The starting design is a 123-residue nanobody that sits against a mostly helical surface of probable chemoreceptor glutamine deamidase CheD 2 from Anaeromyxobacter dehalogenans. Nothing here is measured: every structure and every outcome is a computed prediction.

Target sequence: MSLVTVGIGDLAVTGDPRAVIVTHGLGSCIALVAWDPGLRVGGMLHFQLPASALSPERALDAPGTFADTGIPLLFHRLYARGCRKEALVVKAAGGGSFNDRGGAFDIGRRNHAAMWRILRHARVAVVAEDVGGSRSRTVRLFLDSGRVTVQSGDQVAPL

Starting nanobody sequence: EVQLVESGGGLVKPGGSLRLSCAASGRTVSTLAMAWFRQAPGKEREFVSAILIVGLTFYADSVKGRFTISRDNAKNSLYLQMNSLRAEDTAVYYCAADEPNSGNVFTLDPDYWGQGTLVTVSS

Folding the sequences together gives this model.
């Protein structure tokens, strides 16, 4: 087993069947996971904020930070590996709300909405989600199978 | 309605340079994700380069370091500067545009396409 850790605003793409891509501490952030079962290539993005307009300079330095730059970057890297959009199995987790005085400061809800807008326009289906609520999540993608798990506390469930 | 018109194609020797232009109308280029694609004879249309509205740029591995995408908001145009041209760069080059940040500019799904301009790299 080869552990590939994805931090906040980061992403990874690999075809190594021994790899497990993992990201921890998903509060209001979202992990977007994509898997090509034919090529056995997978990727994970951990984005923090919905829109690059919030900080254009940071979007250029760390494009994985925002949904609207990180999601295109994730898919670009998958396509560079030969993946085709129609073959990708896409799943998402995170986007929790944590007593941040609601409304405009509900970053989890805004992240989830931004992701849906982007993926719907791209005609990419999300086949499974574990989003919202108020719990912290750890997400793993197992490259030997394409299996995705979500852990919250000591509970682990398939996605 | 967005319309895209490419120009600047032609015959160039290996190692040479060429600049392609794409004039947009209907919307300003600053509100679109934009890209260049190319299609060589007998091959599928393939991604070359893209620019997002924030200015983030992307390149296919085969052109990275040789091609530069840019835009000029005042002229409402997209450009592709092609340096160190090789025979395998011979293709019809297409300008494409889509709603910002959808990822469609990396696939064959952009909403808007130009008609293409032919680039031939030959001795």
């Amino acid at each position: 087993m080869s552990l590939v850790t994805v931090g906040i605003g980061d992403l990874a793409v690999t075809g190594d069947p021994r790899a497990v891509i993992v990201t921890h501490g998903l509060g209001s952030c979202i992990a977007l996971v994509a898997w090509d079962p034919g090529l056995r290539v997978g990727g994970m993005l951990h984005f923090q904020l919905p829109a690059s307009a919030l900080s254009p300079e940071r979007a250029l330095d760390a494009p994985g930070t925002f949904a609207d730059t990180g999601i295109p970057l994730l898919f670009h890297r998958l396509y560079a590996r030969g993946c085709r959009k129609e073959a990708l199995v896409v799943k998402a987790a995170g986007g929790g709300s944590f007593n941040d005085r609601g409304g405009a400061f509900d970053i989890g809800r805004r992240n989830h909405a931004a992701m849906w807008r982007i993926l719907r326009h791209a005609r990419v289906a999300v086949v499974a989600e574990d989003v919202g609520g108020s719990r912290s999540r750890t997400v793993r993608l197992f490259l030997d199978s394409g299996r995705v798990t979500v852990q919250s506390g000591d509970q682990v469930a398939p996605l | 309605e967005v319309q895209l018109v490419e120009s600047g194609g032609g015959l160039v020797k290996p190692g040479g340079s060429l600049r392609l232009s794409c004039a947009a109308s209907g919307r300003t280029v600053s509100t679109l994700a934009m890209a260049w694609f190319r299609q060589a004879p007998g091959k599928e249309r393939e991604f070359v380069s893209a620019i997002l509205i924030v200015g983030l740029t992307f390149y296919a591995d085969s052109v990275k370091g040789r091609f530069t995408i840019s835009r000029d908001n005042a002229k409402n145009s997209l450009y592709l500067q092609m340096n160190s041209l090789r025979a395998e760069d011979t293709a019809v080059y297409y300008c494409a545009a889509d709603e910002p940040n959808s990822g469609n500019v990396f696939t064959l799904d952009p909403d808007y396409w130009g008609q293409g301009t032919l680039v031939t790299v030959s001795s």

Residues are numbered sequentially along each chain, not by an antibody scheme. The binder's CDR2 lays L52, V54, L56 and F58 over a largely nonpolar target patch formed by P56, L60, P63, T69, P72, L73 and H76. In CDR3, F106 rests against target P72, H76 and Y79, while D98, N104 and D109 make polar contacts around target H121 and K85. Each round edits the best design so far, called the parent.

## Round 1: D109→W

Could D109→W give the binder a tighter hold on the target? No, the predicted hold is looser. The CDR3 aspartate forms a salt bridge with target K85 and a backbone hydrogen bond to target R123, though it lies near the like-charged target E86. Tryptophan gives up both bonds and only grazes K85 and E86, so relieving the repulsion probably does not repay the loss.

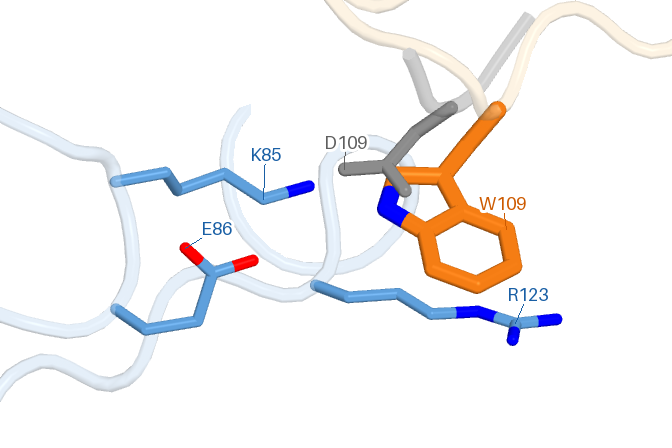
D109→W beside target K85, E86 and R123, with the old side chain gray, the new one orange and target residues blue. The close-ups each come from a single predicted structure, whose polar contacts are dashed; the text follows the consensus of the predictions, so the two can differ.

## Round 2: D111→S

Does D111→S reduce the binder's affinity for the target? No, predicted affinity seems steady. Aspartate and serine alike only brush target H121, which suggests that this CDR3 charge contributes little in the parent.

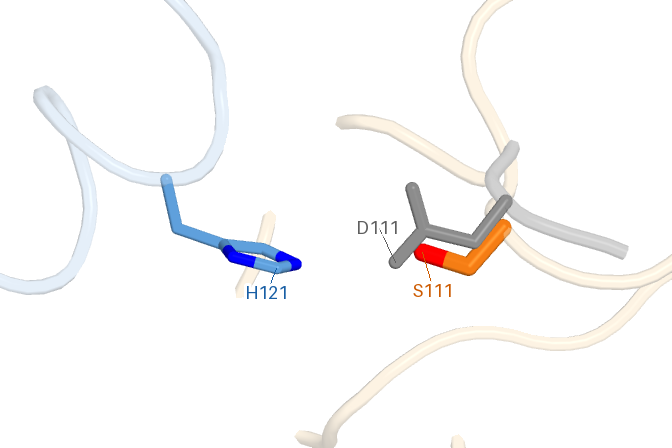
D111→S beside target H121.

## Round 3: D109→Y

Judge the D109→Y variant: does binding to the target drop? No, modelled binding holds steady. The salt bridge and backbone hydrogen bond disappear again, but tyrosine lies against target K85 and hydrogen-bonds to target E86. Unlike tryptophan, it appears to replace what it removes.

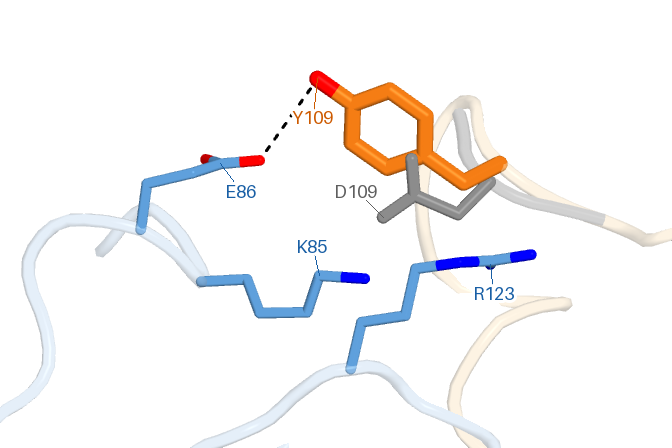
D109→Y with target K85, E86 and R123.

## Round 4: V54→Y

Could V54→Y tighten the binder's hold? No, the computed hold loosens. This CDR2 valine touches target P56, and tyrosine extends to target S52 and L60 as well. Elsewhere, binder N104 loses its hydrogen bond to the backbone of target H121, so accommodating the ring may carry a cost across the interface.

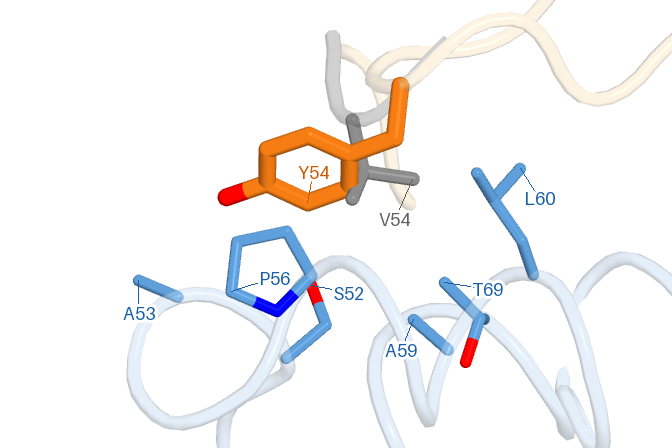
V54→Y among target S52, P56, A59 and L60.

## Round 5: F58→Y

Does F58→Y reduce affinity for the target? Yes, predicted affinity seems to decrease. Either ring at this CDR2 position sits against target L73 and H76, while in the variant binder E99 and N104 lose contacts with target H121. A hydroxyl is costly to bury without a partner and may suit this spot poorly, though the local contacts do not settle the cause.

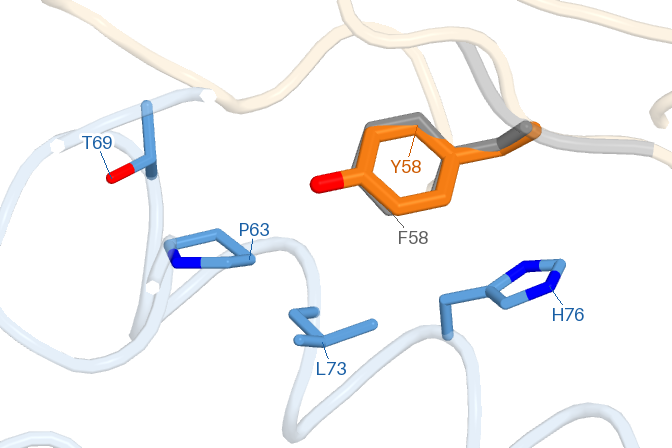
F58→Y with target P63, T69, L73 and H76.

## Round 6: L52→H

Judge the L52→H variant: does binding drop? No, it is predicted to stay level. This CDR2 leucine leans on target T69 and P72. Histidine keeps T69 and hydrogen-bonds to the backbone of target D68, while the pose shifts and binder F58 takes up contact with P72. These gains and losses plausibly cancel.

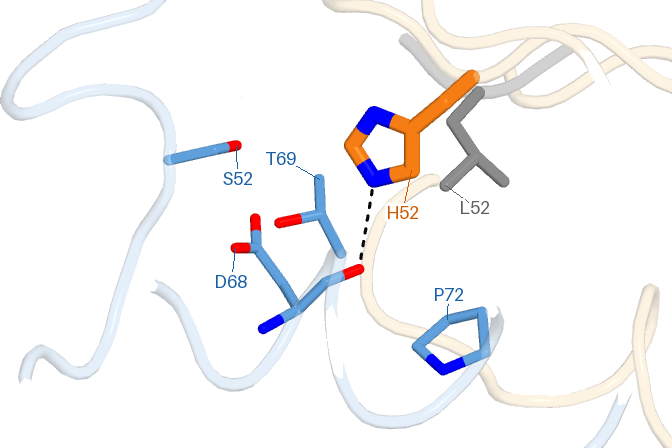
L52→H near target S52, D68, T69 and P72.

## Round 7: V54→S

Could V54→S give a tighter hold? No, the modelled hold stays similar. Serine gives up valine's contact with target P56 and only skims target S52, A59, L60 and T69. New hydrogen bonds elsewhere, from the backbone of binder Y59 to target H76 and from binder N104 to target H121, may compensate.

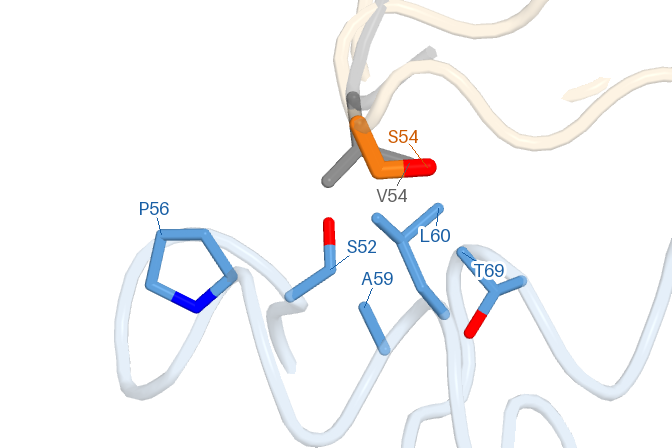
V54→S among target S52, P56, A59, L60 and T69.

## Round 8: V54→A

Does V54→A lower the binder's affinity? Yes, computed affinity falls. Alanine touches target L60 in place of P56. Lost contact with P56 cannot be the whole reason, because serine loses it without penalty, and no simple size rule fits this position. The starting design remains the parent.

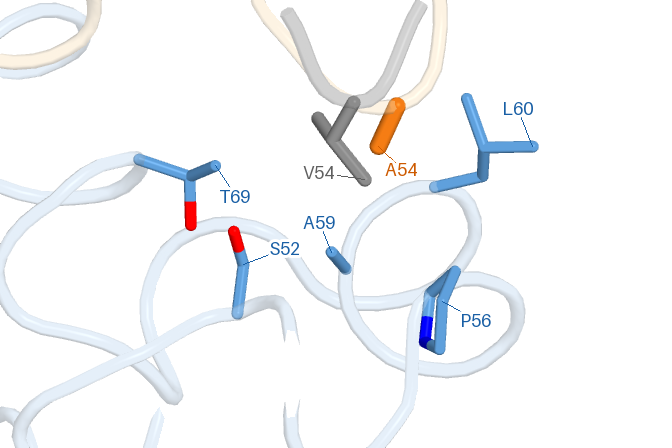
V54→A with target S52, P56, A59, L60 and T69.

## Round 9: N104→D

Take the N104→D variant: does binding drop? No, predicted binding holds steady. The CDR3 asparagine hydrogen-bonds to target K85 and the backbone of target H121, whereas aspartate simply rests against target H121 and A122. The backbones of binder T107 and N101 gain hydrogen bonds to target K85 and R117 respectively, perhaps making up the difference.

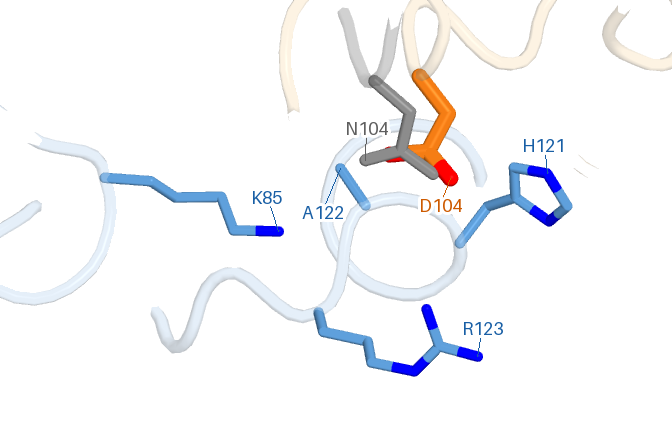
N104→D beside target K85, H121, A122 and R123.

## Round 10: N101→D

Could N101→D give the binder a tighter hold? Yes, a tighter hold is predicted, and this variant becomes the parent. The CDR3 asparagine lies against target D68, and aspartate puts a like charge there, which should be unfavorable in itself. The benefit may arise elsewhere: binder F58 reaches target P72, binder F106 reaches target I71, and the backbone of binder Y59 bonds to target H76.

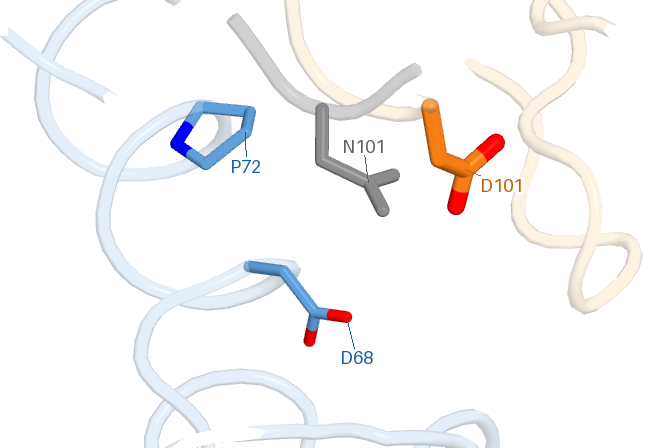
N101→D near target D68 and P72.

## Round 11: T31→S

Does T31→S reduce affinity for the target? No, predicted affinity seems to increase, and the edit joins N101→D in the parent. Neither side chain at this CDR1 position keeps a lasting contact with the target. Binder D101 is no longer close to target D68, so an indirect easing of repulsion is possible, but no direct contact explains the gain.

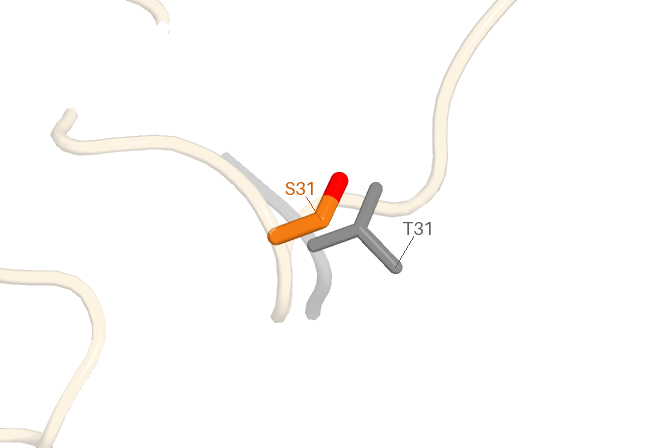
T31→S, with no target residue near enough to draw.

## Round 12: P100→E

Judge the P100→E variant: does binding drop? No, computed binding stays about the same, and the parent stands. The CDR3 proline has no persistent target contact, while glutamate forms a salt bridge with target R117 and touches target H121. However, binder D101 again lies near target D68 and binder S102 leaves H121, which may offset the new bridge.

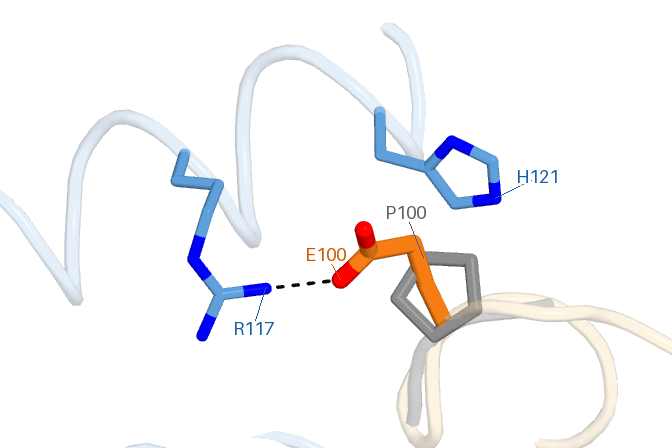
P100→E with target R117 and H121.

## Round 13: D101→V

Could D101→V strengthen the hold on the target? No, the predicted hold is looser. The parent's aspartate only grazes target D68 and I118, whereas valine settles against target R117 in a shifted pose. Binder V54 loses target S52 and binder F106 loses target P72, suggesting that the new contact comes at the expense of better ones.

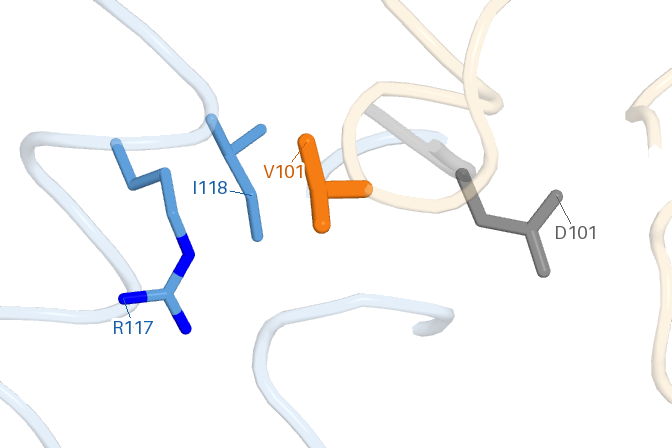
D101→V near target R117 and I118, with the old binder laid onto the new pose.

## Round 14: L56→F

Does L56→F reduce the binder's affinity? Yes, predicted affinity falls sharply. This CDR2 leucine fits against target P63 and T69. Phenylalanine keeps P63 but trades T69 for target L60, and binder D98 loses its hydrogen bond to target H121. Both side chains are hydrophobic, so the larger, flat ring probably has the wrong shape for the space.

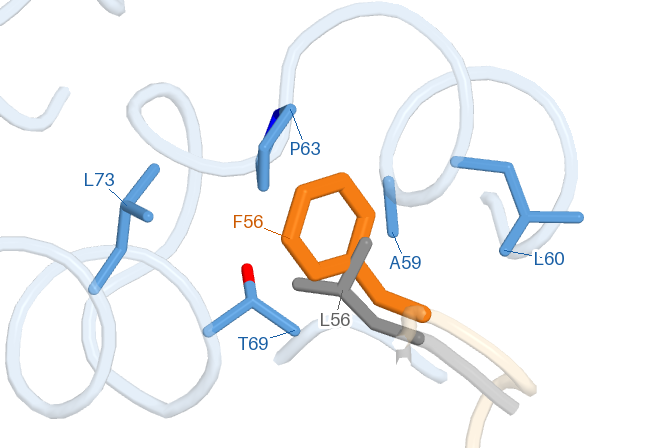
L56→F among target A59, L60, P63, T69 and L73.

## Round 15: P110→A

Consider the P110→A variant: does binding drop? No, modelled binding climbs, and the edit is kept. Neither residue at this CDR3 position stays in touch with the target, so contacts do not explain the result. Removing proline's backbone constraint may let the loop settle more comfortably.

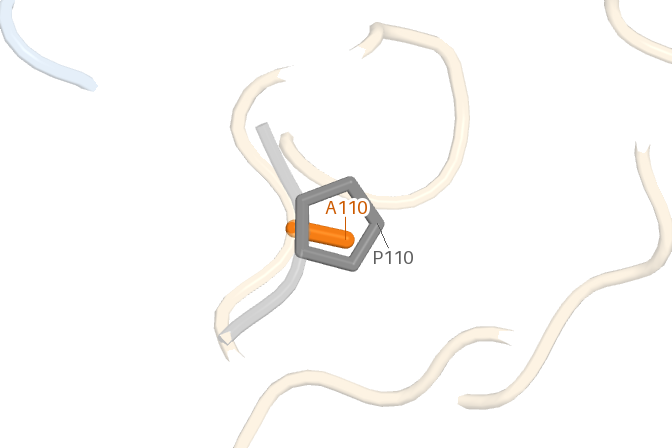
P110→A, with no target residue close enough to show.

## The resulting design

The best design carries T31→S + N101→D + P110→A. It is predicted to bind far better than the starting design, with a confidently modelled interface.

Final nanobody sequence: EVQLVESGGGLVKPGGSLRLSCAASGRTVSSLAMAWFRQAPGKEREFVSAILIVGLTFYADSVKGRFTISRDNAKNSLYLQMNSLRAEDTAVYYCAADEPDSGNVFTLDADYWGQGTLVTVSS

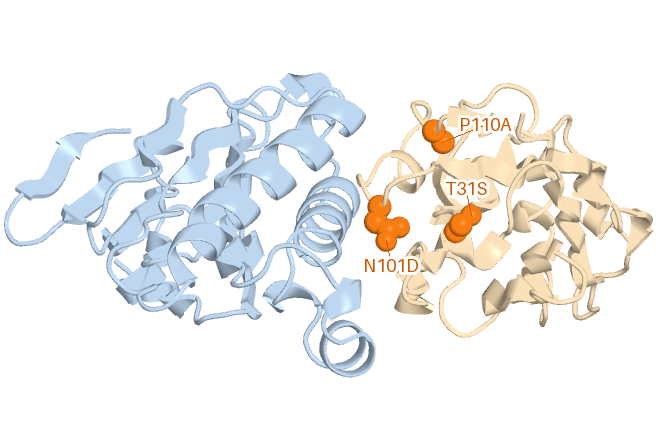
The whole final complex, with the target pale blue, the binder pale orange and the side chains that differ from the start as orange spheres.

## What does this target want from a binder?

The predictions favor a hydrophobic CDR2 of the proper shape: L52 on target T69 and P72, V54 on target S52, P56 and A59, L56 on target P63, and F58 on target L73 and H76. Histidine at binder position 52 and serine at 54 are tolerated without gain. The binder's aromatic F47 and F106, never edited, add packing around target H76.

In CDR3, the favored design has polar side chains: D98, N104 and D111 hydrogen-bond to target H121, while N104 and D109 engage target K85. There is some latitude here, since N104→D, D109→Y and D111→S each leave predicted binding similar. The predictions also prefer aspartate at binder position 101, despite the nearby target D68, and serine at 31 and alanine at 110, both outside the direct contacts.

They disfavor phenylalanine at binder position 56 most strongly, and also tyrosine at 58, tyrosine or alanine at 54, valine at 101 and tryptophan at 109. Overall, they favor keeping the fitted hydrophobic contacts and making modest edits in the surrounding loops over adding aromatic bulk.